Scientist: The target is a glycoside hydrolase family 2 catalytic domain-containing protein from unclassified Bacillota.

Target sequence: MFGTVPDDLDTYARMSQISQAEADKYFIERFRISKWRRTGIIWWNIVDGWPQVSDAVVDYYFVKKLAYEYIRRSQSPILFAFDEPKDGVLTLCAVNDTPETVDMPYSVKDITTGSTVCTGIAHIPADSAVAVTDIPAPDGEHFLYIEWENGSNHFMTKTRDIDYAAYMTAIKKVGYDTFEGF

Starting minibinder: SEIKLILLKIQQIVTDIAYKSLKEYEEKIDNNEDYTEESDRYFEEVLQIAIQINFALSDLINMAS

Modelled complex:
């Protein structure tokens, strides 16, 4: 995932565990936005509650909270997530695992550039996943941040050779480094 | 430590298994092969187990430091 191999084993382990958090998020999102999956799509309680951590090192505790939060958000009853790029286009998808059809306001920001990419209201039928809108896939490394009425998600435009410092800056800008809600 | 490196390797292998399983499943859907509710549930359980194993490995990696 990240494009550098640090000399320090502890830094390498931290980078590897952040990469795993991103991978776990990716797996759940791919499963949920699939049009072919009708049942068993609820990833409820993969991480059943936050375990008591008696020996938390600041970096370890942060990484574990980040991984938990990524999985928790990807299991949200209402989830917005980008599909993989296809022909230079990113499709924003929305999933509704509730029994009620909703009209959900959302926004997409590019944290890397500071620009708002799009906003709208998504009509999401009960127990369904839909394509909401398409945007041009930006060139290079971008951190896209999606917000809706009661949730948020992000999307990395690169899957390899990601700049670790840029990634850590982006997650800080969106508040992933705070302990609110933990 | 050598234990920490071994645990990191195991974690990468489990993640690679999950990734390959996902891609095989997506290829089945794209090729309109035998899609069943049972197949979906099986794949979902594989991913859940892989994620749980990797969380346990993360705890061990931290203890090995």

Colleague: All the structures and binding outcomes we discuss are computed predictions, not measurements.

Scientist: The first round puts Q11N, D40W and I61Y into the binder. What happens?

Colleague: The modelled interface deteriorates, so the start remains the reference, our best design so far. In binder helix 1, the shorter N11 loses the hydrogen bond to target Q20. In helix 2, W40 gains packing on target F31, W36, T39 and I41, and Y61 on A13, but S58 loses its bond to target Q17. The added packing may not repay the lost bonds.

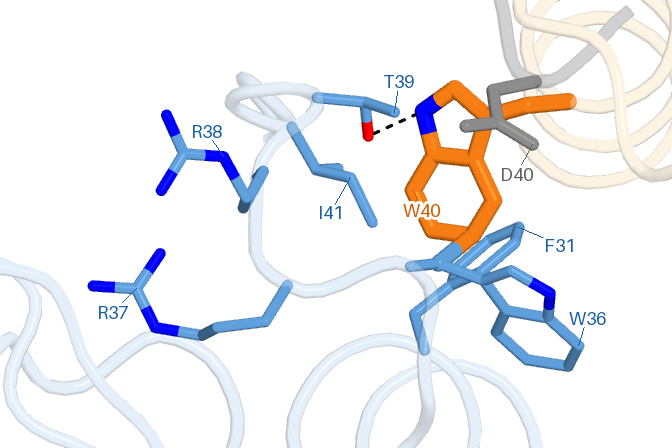
D40W beside target F31, W36, T39 and I41, with the old side chain gray, the new one orange and target residues blue. Throughout, dashed lines are the polar contacts of just the one model drawn; the text counts only contacts that most of the models share.

Scientist: What about Y19R, Y35L and N62R?

Colleague: The predicted effect is negative. In helix 1, R19 still lies against target Y26 and F27, but the binder's loop residue 35 lets go of target W36, and R62 in helix 2 leaves target Y60. The whole pose shifts, so blame is hard to assign.

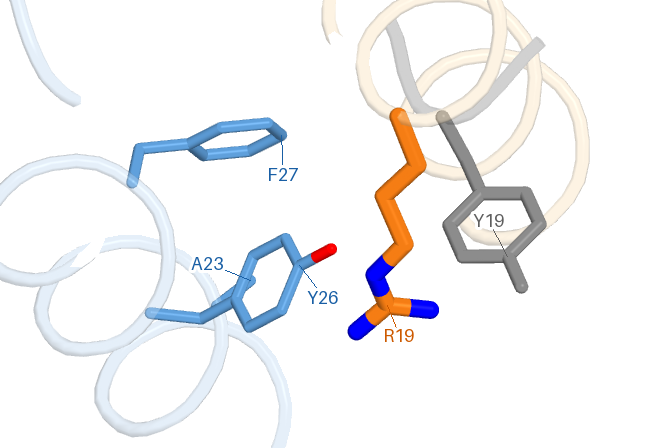
Y19R with target A23, Y26 and F27.

Scientist: And Q48M, Q52W and S65L?

Colleague: That set is inferior by the score. In helix 2, M48 trades target W43 and I46 for W44, which W52 also contacts. The terminal L65 finds no lasting partner. More hydrophobic bulk apparently isn't enough here.

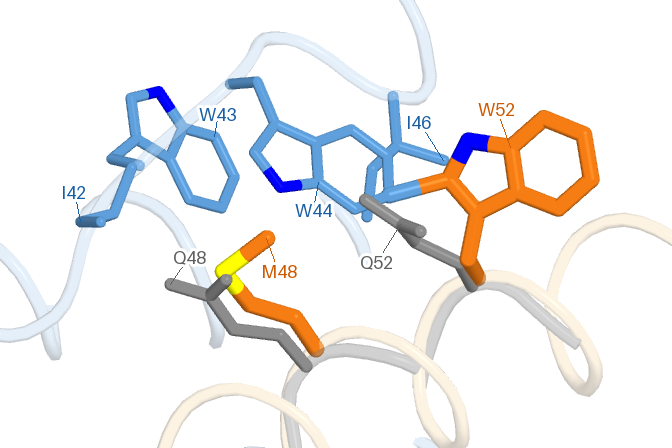
Q48M and Q52W near target W43, W44 and I46.

Scientist: Next come A18R, E26K and E44K.

Colleague: The binder is far less likely to bind, by the model, and cannot be placed reliably. In the reference, A18 in helix 1 rests on target F27, E26 forms a salt bridge with target R30, and E44 in helix 2 lies against target F31 and W43. Charge repulsion or crowding could be responsible, but no substitution is isolated.

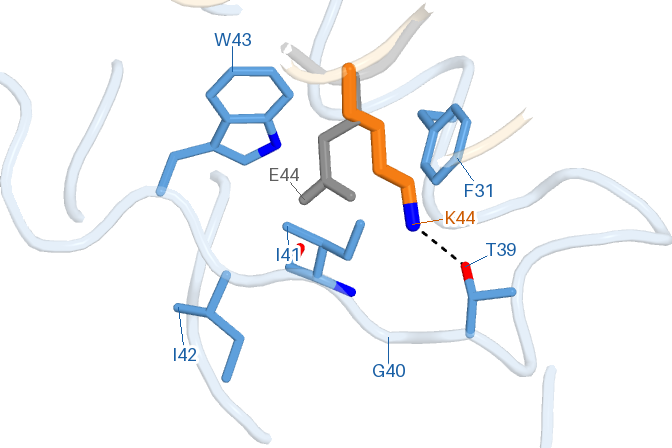
E44K near target F31 and W43.

Scientist: How do L5Y and A18L fare?

Colleague: This helix 1 pair is computed to be unfavorable. Residue 5 moves from target L9 to Y12, while L18 keeps the contact with target F27. Elsewhere, binder T15 gains a hydrogen bond to target Q20, and binder Q48 loses target W43. These mixed changes don't clearly explain the result.

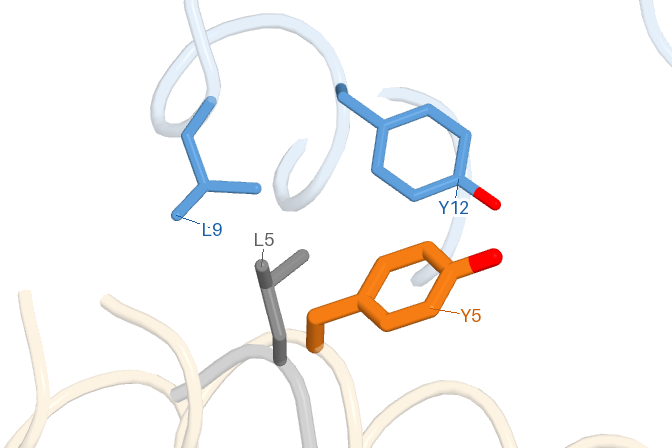
L5Y with target L9 and Y12.

Scientist: What do S1R and L47A do?

Colleague: The modelled interface deteriorates, and no dependable pose emerges. The binder's terminal S1 only grazes target L9, whereas L47 in helix 2 sits against target F27 and W43. Trimming that leucine plausibly leaves a hydrophobic gap, though S1R may contribute.

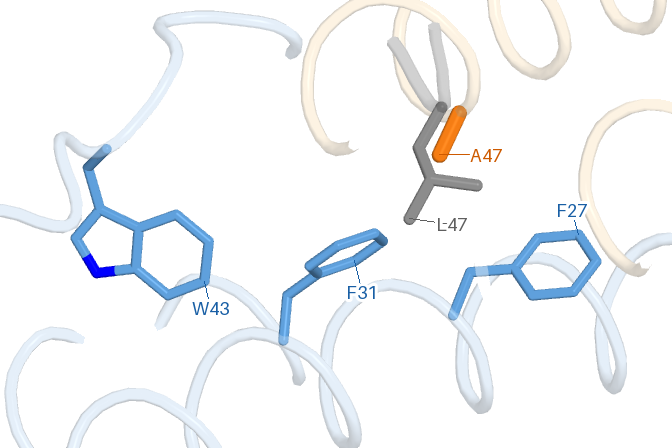
L47A with target F27, F31 and W43.

Scientist: And N62P alone?

Colleague: The predicted effect is positive, and this becomes the reference. Near the end of helix 2, proline lies against target Y60 as asparagine did, and binder N54 gains a hydrogen bond to target Q20. Proline's nonpolar ring may suit the tyrosine, and so late in the helix it probably disturbs little.

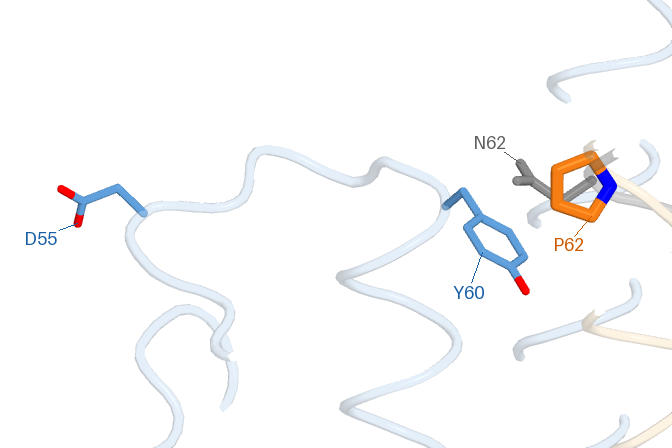
N62P near target D55 and Y60.

Scientist: With P62 in place, what does T15I do?

Colleague: The design is about level by the score, so T15 stays. In helix 1, isoleucine extends the packing from target F27 to Q20 and A23. A broader contact isn't necessarily a better one.

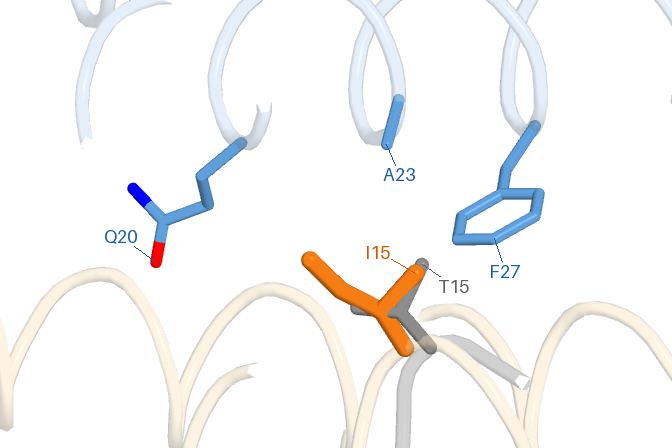
T15I with target Q20, A23 and F27.

Scientist: What about Q11L?

Colleague: It is computed to be strongly unfavorable, leaving the binder's position uncertain. Q11 in helix 1 hydrogen-bonds to target Q20, which leucine cannot do. Since the shorter asparagine also lost that bond, I infer that this position needs both polarity and reach.

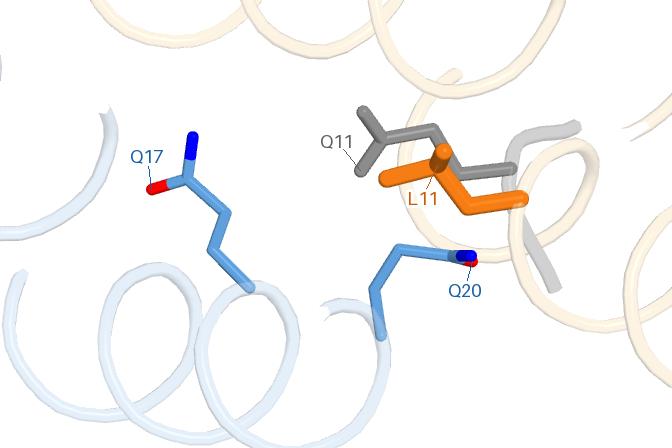
Q11L with target Q17 and Q20.

Scientist: Now K4V, N31S and S65Q.

Colleague: The modelled interface improves, and all three enter the reference. In helix 1, V4 keeps the packing on target L9 but gives up lysine's salt bridge to D10. The binder's terminal Q65 now hydrogen-bonds to that aspartate, and binder F55 gains contact with target K64. S31, late in helix 1, makes no lasting contact. The new bond may help, but the credit belongs to the set.

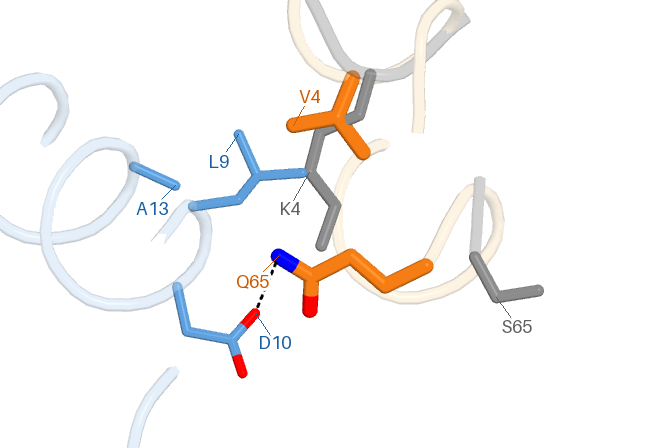
K4V and S65Q with target L9, D10 and A13.

Scientist: How does N54Q compare?

Colleague: The predicted effect is neutral, and N54 is kept. The longer amide in helix 2 still touches target Q20 but loses the hydrogen bond, suggesting that this bond is dispensable.

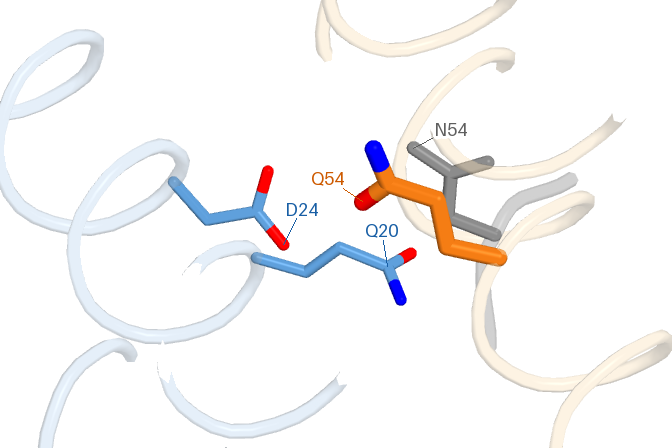
N54Q with target Q20 and D24.

Scientist: And D59T?

Colleague: It is far inferior by the score. D59 in helix 2 hydrogen-bonds to target Y60 and forms a salt bridge with K64. Uncharged threonine holds neither, the pose shifts, and binder I51 and F55 lose packing on target I71, K64 and A67. The carboxylate seems to anchor this end of the helix.

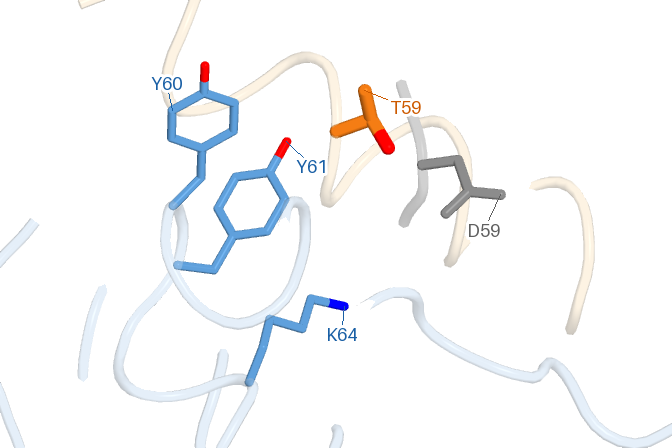
D59T with target Y60, Y61 and K64.

Scientist: What comes of D40P with F43L?

Colleague: The modelled interface deteriorates sharply. In helix 2, P40 loses the contact with target R37, while L43 keeps target F31 and adds W36. Binder Y25, L47 and Q48 lose target F31, I28 and W44, respectively. Proline may distort the helix, or leucine may fill the space less well than an aromatic ring.

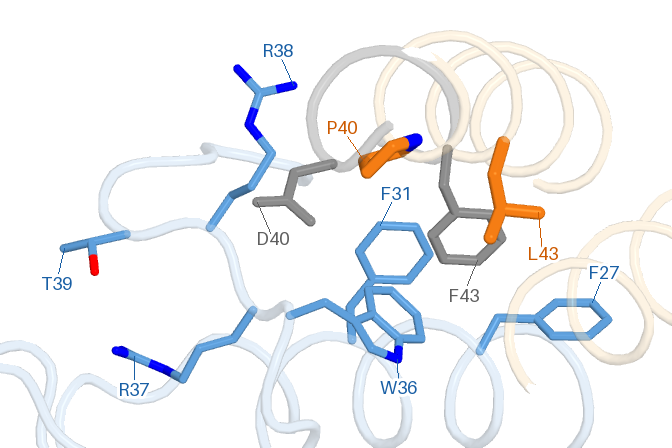
D40P and F43L near target F31, W36 and R37.

Scientist: Then L8I and I29V?

Colleague: This design is more likely to bind, by the model, and becomes the reference. Both sit in helix 1. I8 keeps target Y12 and A13 and adds S16, while residue 29 hardly meets the target before or after. Binder F55 loses target K64. Isoleucine's branching may fit the target helix better, though the pair isn't separated.

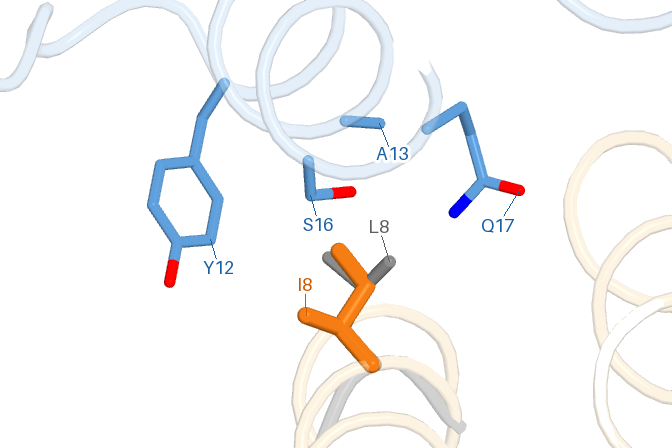
L8I with target Y12, A13 and S16.

Scientist: What does Q52L do?

Colleague: The predicted effect is negative. Q52 in helix 2 has no persistent partner, and leucine gains packing on target I46, so the contacts don't account for the loss.

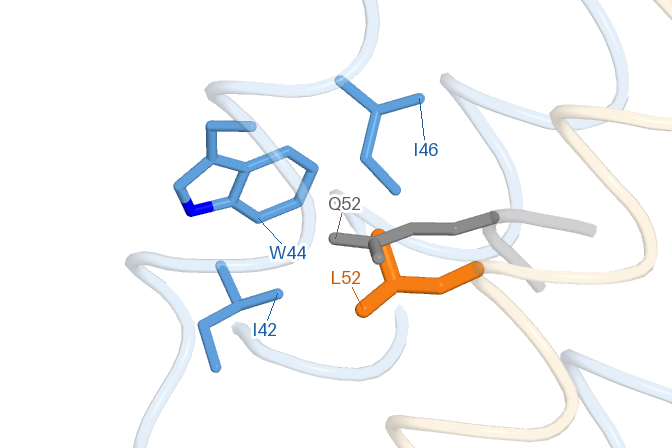
Q52L with target I42, W44 and I46.

Scientist: And L5M, N54Q and S58A?

Colleague: Together they are computed to be unfavorable. M5 in helix 1 keeps target L9 and Y12, and Q54 in helix 2 retains the bond to target Q20 this time. Nearby, A58 lacks serine's hydroxyl and loses the hydrogen bonds to target Q17 and Y60. That is the likeliest cause, though it isn't isolated.

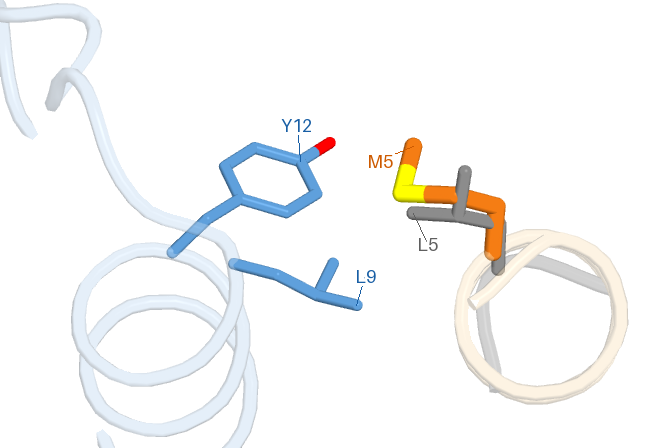
L5M with target L9 and Y12.

Scientist: Which design is best overall?

Colleague: The one carrying K4V, L8I, I29V, N31S, N62P and S65Q. It is far superior to the start by the score, with a confidently predicted interface.

Final sequence: SEIVLILIKIQQIVTDIAYKSLKEYEEKVDSNEDYTEESDRYFEEVLQIAIQINFALSDLIPMAQ

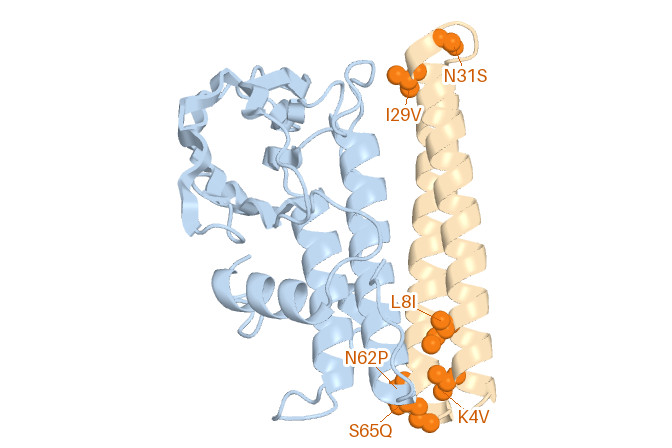
The final complex, with the target pale blue, the binder pale orange and side chains differing from the start as orange spheres.

Scientist: So what does this target want from a binder?

Colleague: The predictions favor hydrophobic packing held in place by well-positioned polar groups. Aliphatic binder residues 4, 5 and 8 cover target L9, Y12 and A13. Binder A18, Y19, L22, F43 and L47 cover the aromatic patch of target Y26, F27 and F31. Binder I51 and F55 meet target W44, I46 and I71, and P62 suits target Y60.

The clearest polar preferences are binder Q11, whose partner is target Q17 in the final model, and an acid at 59 facing target K64. Binder S58, E26 and Q65 also look worth keeping, opposite target Q17, R30 and D10, though that evidence comes from combined substitutions.

The predictions argue against leucine at binder positions 11 or 52 and threonine at 59. Less certainly, they discourage shrinking 47, reversing the charges at 26 and 44, pairing proline at 40 with leucine at 43, and adding bulk merely to gain contact.